Designing a nanobody against a DUF4160 protein

The surface this nanobody covers is mostly one face of a helix, along with a neighboring strand and loop. It mixes nonpolar side chains with charged ones. The target is a DUF4160 domain-containing protein from Pseudomonadota.

Target sequence: MTTKYRFREKYRIQLREKDHPPPHVHLTGGGMDVMLSLETVEVMMGKAPPLIIKEALAWVSAHQMQLLEDWKRCYP

Starting nanobody: EVQLVESGGGLVQAGESLRLSCAASGSLDDLVMMGWYRQPPGKQREGVAAIFDTGNIKYAESVKGRFAISKANAKNTVYLQMNSLRPEDTAVYYCKVNLVYNKYWGQGTQVTVSS

Residues are numbered sequentially along each chain, not by an antibody scheme. All structures and effects here come from computer prediction, not measurement. Each round makes one substitution in the parent sequence, the best design so far, and is judged against it.

The first round, V100T in the nanobody's CDR3, is predicted to destabilize the complex greatly. The valine rests against target P50, I53 and K54, whereas the threonine variant cannot be placed reliably. Threonine has nearly the same shape, so its hydroxyl may be unwelcome in this largely nonpolar spot.

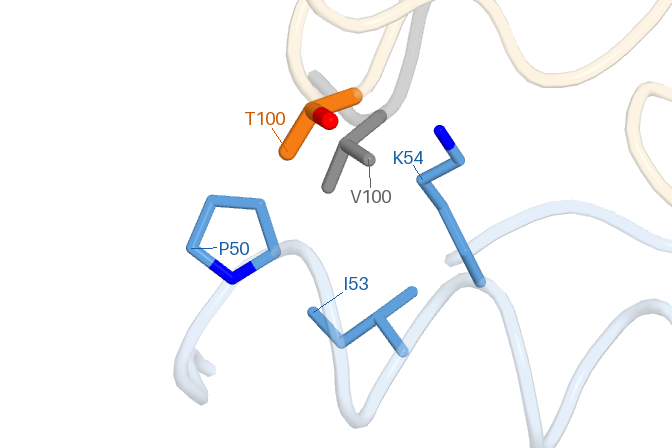
V100T laid onto the parent's pose, with the old side chain gray, the new one orange, and target P50, I53 and K54 blue. Only one of the repeated predictions is pictured each time, with dashes for its possible hydrogen bonds; the text follows the consensus of the predictions, so the two can differ.

Next door, Y101D is computed to be highly unfavorable. The tyrosine touches target K47 and I53 and hydrogen bonds to the backbone of A48. With aspartate, the binding mode becomes uncertain. A short, charged side chain probably cannot replace the ring's surface or reach.

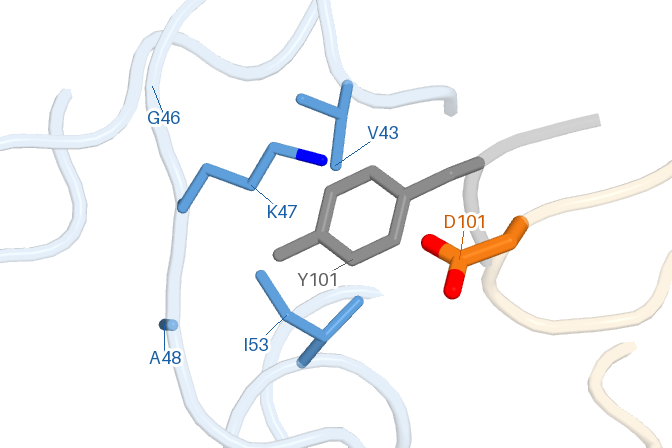
Y101D beside target K47, A48 and I53.

In CDR2, D53N is predicted to destabilize the complex severely. The aspartate forms a salt bridge with target K54, and the variant has no dependable placement. Asparagine is similar in size but neutral, which suggests that the charge matters.

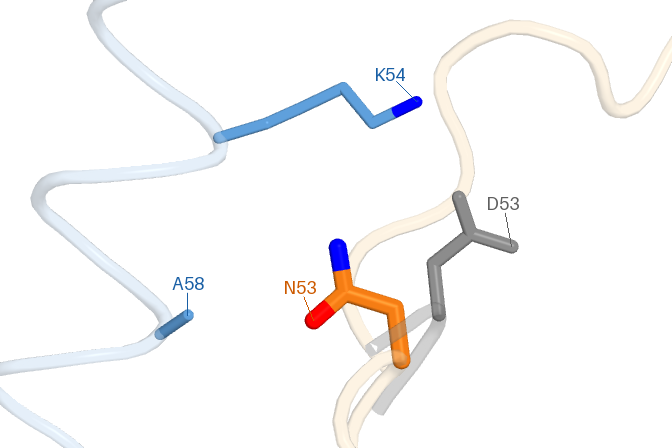
D53N with target K54 and A58.

K96F, in CDR3, is computed to be unfavorable. The lysine pairs with target E42, and the model cannot settle on a complex without it. Phenylalanine offers that carboxylate neither a charge nor a hydrogen bond.

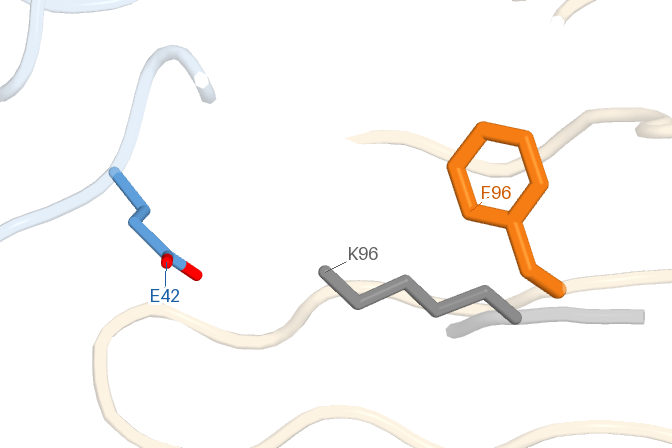
K96F near target E42.

Y101L is predicted to destabilize the complex sharply, leaving the nanobody's position in doubt. Leucine could in principle suit target I53, but it lacks tyrosine's ring and cannot hydrogen bond to A48 through its side chain. Hydrophobicity alone seems insufficient.

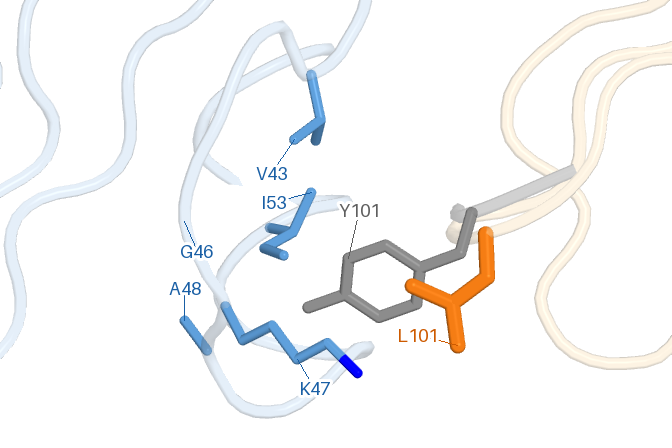
Y101L laid onto the parent's pose, near target K47, A48 and I53.

In CDR1, V32L is computed to be strongly unfavorable. Valine contacts target L57, while leucine yields no trustworthy arrangement. Both are nonpolar, so the likely issue is size or branching.

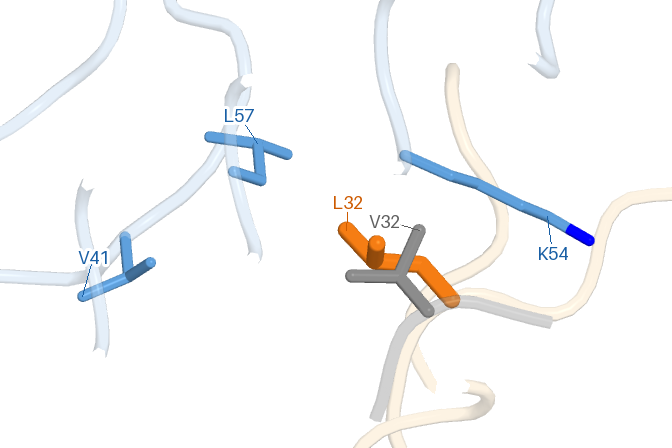
V32L among target V41, K54 and L57.

D30F, also in CDR1, is predicted to stabilize the complex. Aspartate touches only target P50, while phenylalanine lies against both P50 and L51. A ring plausibly suits these nonpolar residues better than a carboxylate does. Elsewhere, nanobody K58 no longer rests against target S61, nor Y101 against target K47. F30 enters the parent sequence.

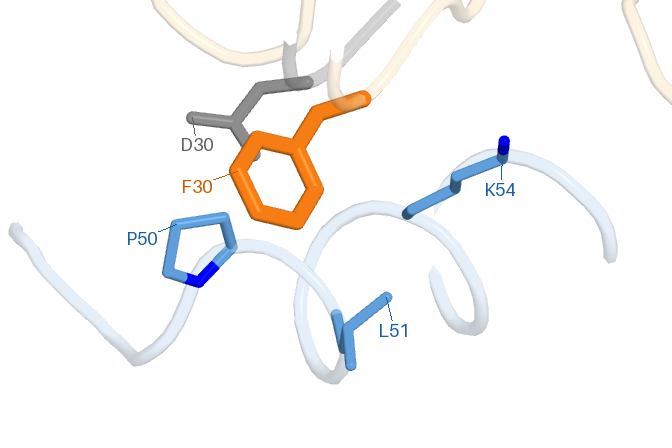
D30F beside target P50, L51 and K54.

V100I is computed to be very unfavorable, and no convincing complex emerges. Isoleucine adds just one carbon to the valine nestled against target P50, I53 and K54. Together with the threonine result, this points to a site selective for both size and polarity.

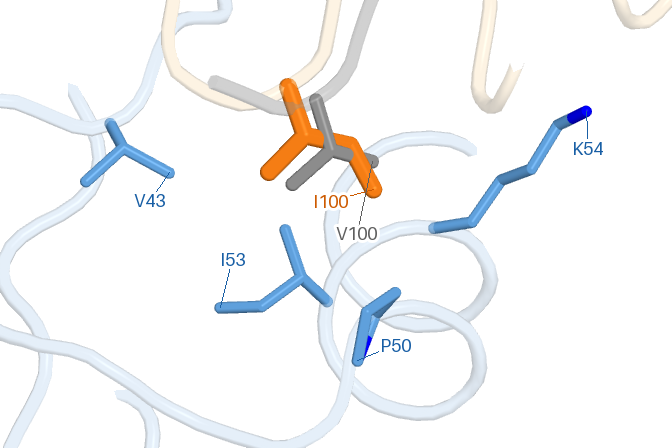
V100I among target V43, P50, I53 and K54.

L31I, in CDR1, is predicted to destabilize the complex markedly, with the docking left unresolved. Leucine hydrogen bonds to target K54 through its backbone, which isoleucine shares, so the contacts do not explain the result. Branching nearer the backbone might alter the loop's shape.

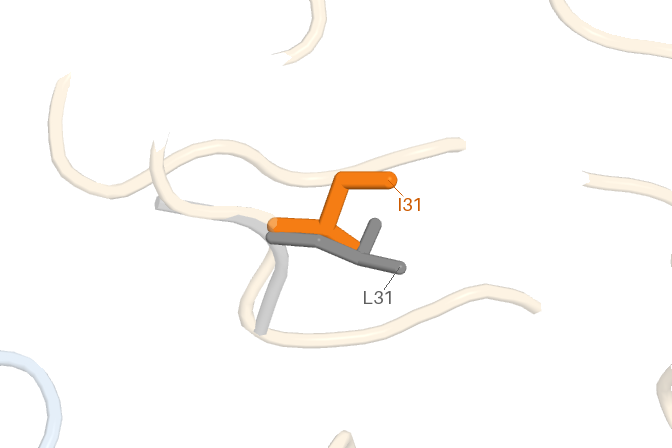
L31I, with no target residue close enough to be drawn.

N98F, in CDR3, is computed to be highly unfavorable. Asparagine hydrogen bonds to target E42, and the variant finds no reliable fit. As at nanobody position 96, a bulky ring is probably a poor substitute for a polar partner of this glutamate.

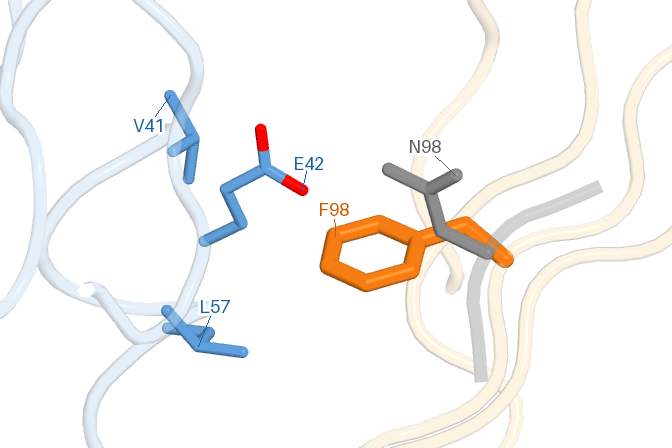
N98F near target V41, E42 and L57.

N56V, in CDR2, is computed to be favorable. The asparagine hydrogen bonds to the backbone of target A58 in the starting design, but in the current parent it only grazes S61 and A62. Valine sits against A62, and nanobody K58 regains its contact with target S61. A compact nonpolar group seems a better match for the alanine, and V56 is carried forward.

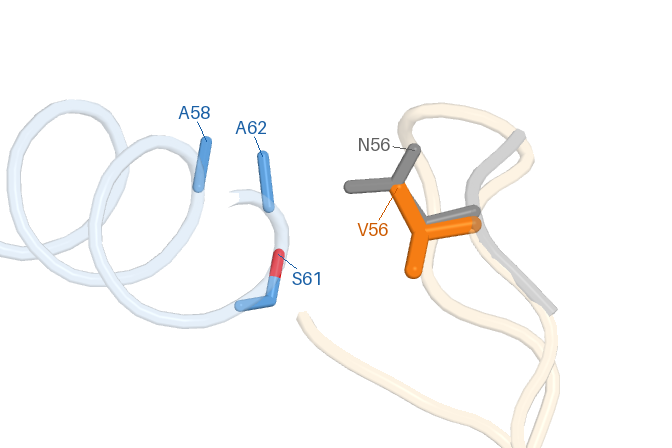
N56V alongside target A58, S61 and A62.

V32G is predicted to destabilize the complex greatly, and its geometry is uncertain. Glycine removes the side chain that meets target L57 and makes the backbone more flexible. Since leucine also fares badly, this position appears to need something close to valine's size and shape.

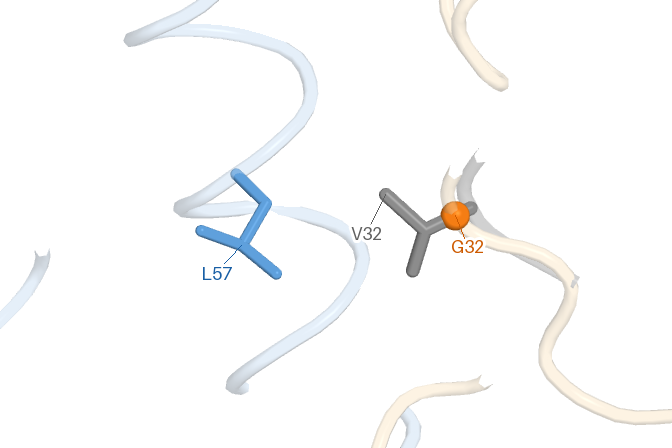
V32G laid onto the parent's pose, near target L57.

K103Q, in CDR3, is computed to be about neutral. Glutamine still touches target E42 but gives up lysine's salt bridge, while nanobody N98 gains close contact with E42. This charge seems dispensable, perhaps because nanobody K96 can pair with the same glutamate. The parent keeps K103.

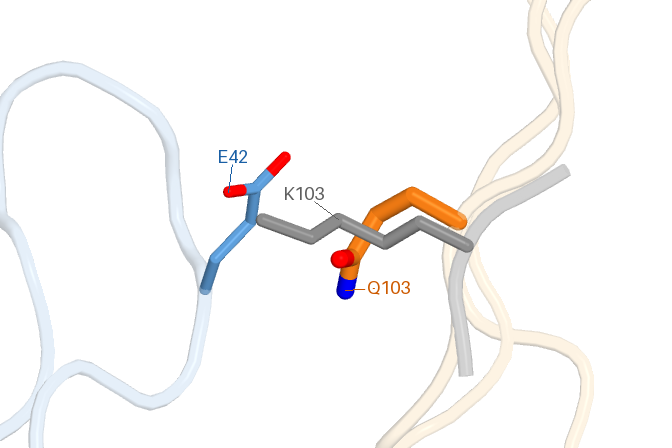
K103Q next to target E42.

F30W is predicted to leave the complex's stability essentially unchanged. Tryptophan covers target P50 and L51 just as phenylalanine does, and the larger ring picks up no new partner. Either aromatic appears to serve, and F30 stays.

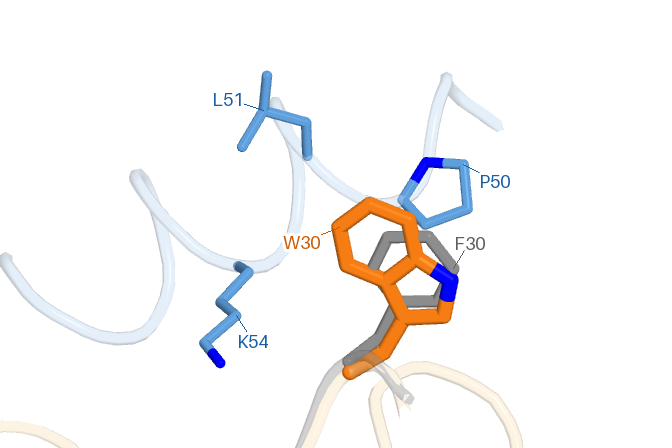
F30W beside target P50, L51 and K54.

V56Y is computed to be strongly unfavorable. Tyrosine touches target S61 as well as valine's partner A62, but nanobody K58 loses its close contact with S61. The ring may crowd a spot that suits a small nonpolar group. Touching more of the target does not guarantee a better prediction.

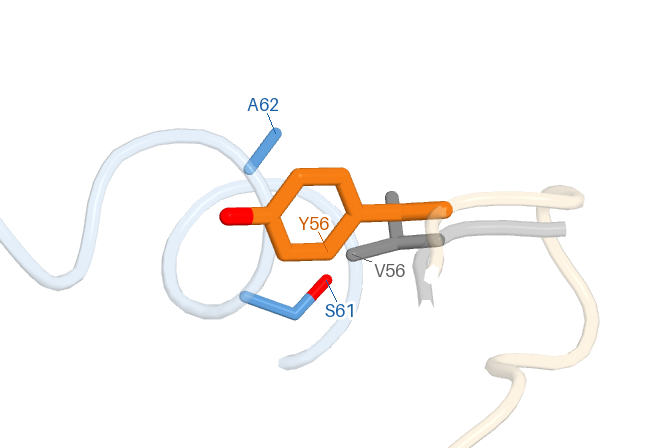
V56Y against target S61 and A62.

Y101R is predicted to destabilize the complex severely. In this parent, tyrosine contacts target V43 and I53 and hydrogen bonds to the A48 backbone. Arginine has length and hydrogen bond donors, yet gives no credible placement. Like aspartate and leucine, it lacks the rigid ring with a polar tip that this site seems to prefer.

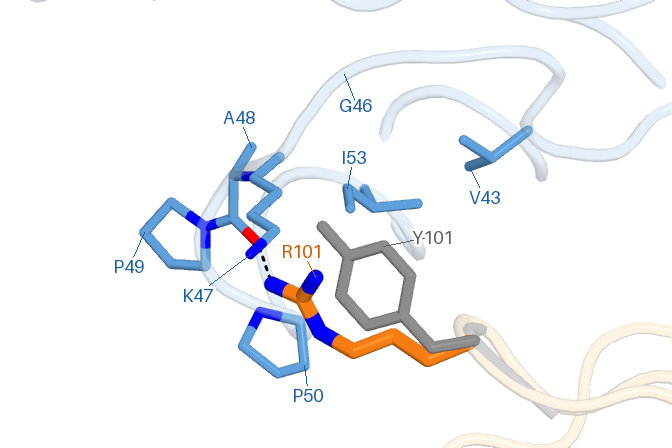
Y101R among target V43, K47, A48 and I53.

T54V, in CDR2, is predicted to stabilize the complex. Both side chains lie against target A58, and nanobody V56 now also reaches target S61. Exchanging a hydroxyl for a methyl preserves the shape and probably gives the alanine a more compatible neighbor. V54 joins the parent sequence.

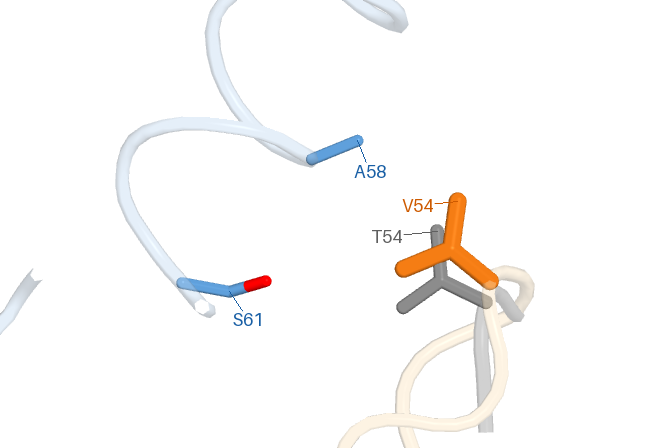
T54V beside target A58 and S61.

F52I, in CDR2, is computed to be very unfavorable. Phenylalanine spans target V41 on the strand and S61 on the helix, while isoleucine retains only S61. Nanobody K58 also loses close contact with target Q64, and Y101 with target K47. Isoleucine is probably too short to bridge strand and helix.

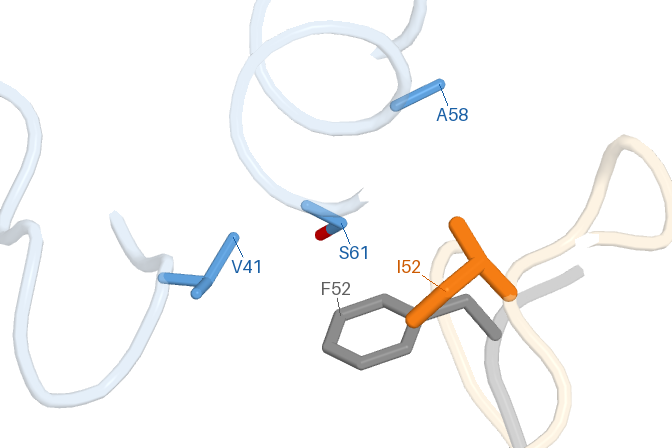
F52I with target V41, A58 and S61.

The best design overall carries D30F, T54V and N56V. It is computed to be far more favorable than the starting nanobody, although its modelled interface is only moderately confident.

Final nanobody: EVQLVESGGGLVQAGESLRLSCAASGSLDFLVMMGWYRQPPGKQREGVAAIFDVGVIKYAESVKGRFAISKANAKNTVYLQMNSLRPEDTAVYYCKVNLVYNKYWGQGTQVTVSS

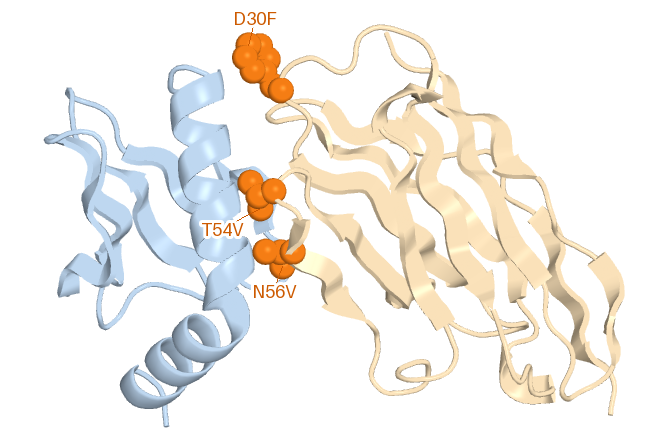
The whole final complex, with the target pale blue, the nanobody pale orange, and side chains that differ from the start as orange spheres.

Against this target, the predictions favor nonpolar side chains of the right size along the helix. That means an aromatic at nanobody position 30 for target P50 and L51, and valines at 54 and 56 for target A58, S61 and A62. Nanobody V32 against target L57, and V100 against target P50, I53 and K54, look tightly constrained. The nanobody's F52 ring links target V41 to S61, while its Y101 combines nonpolar contact with a hydrogen bond to the target's A48 backbone.

The predictions also favor keeping partners for the target's charges: nanobody D53 for target K54, and nanobody K96 and N98 for target E42, with more freedom at nanobody position 103. The changes to avoid in the nanobody are neutralizing D53, putting phenylalanine at 96 or 98, adding a large ring at 56, and removing the rings at 52 or 101. Even conservative substitutions at 31, 32 and 100 carry a large predicted cost.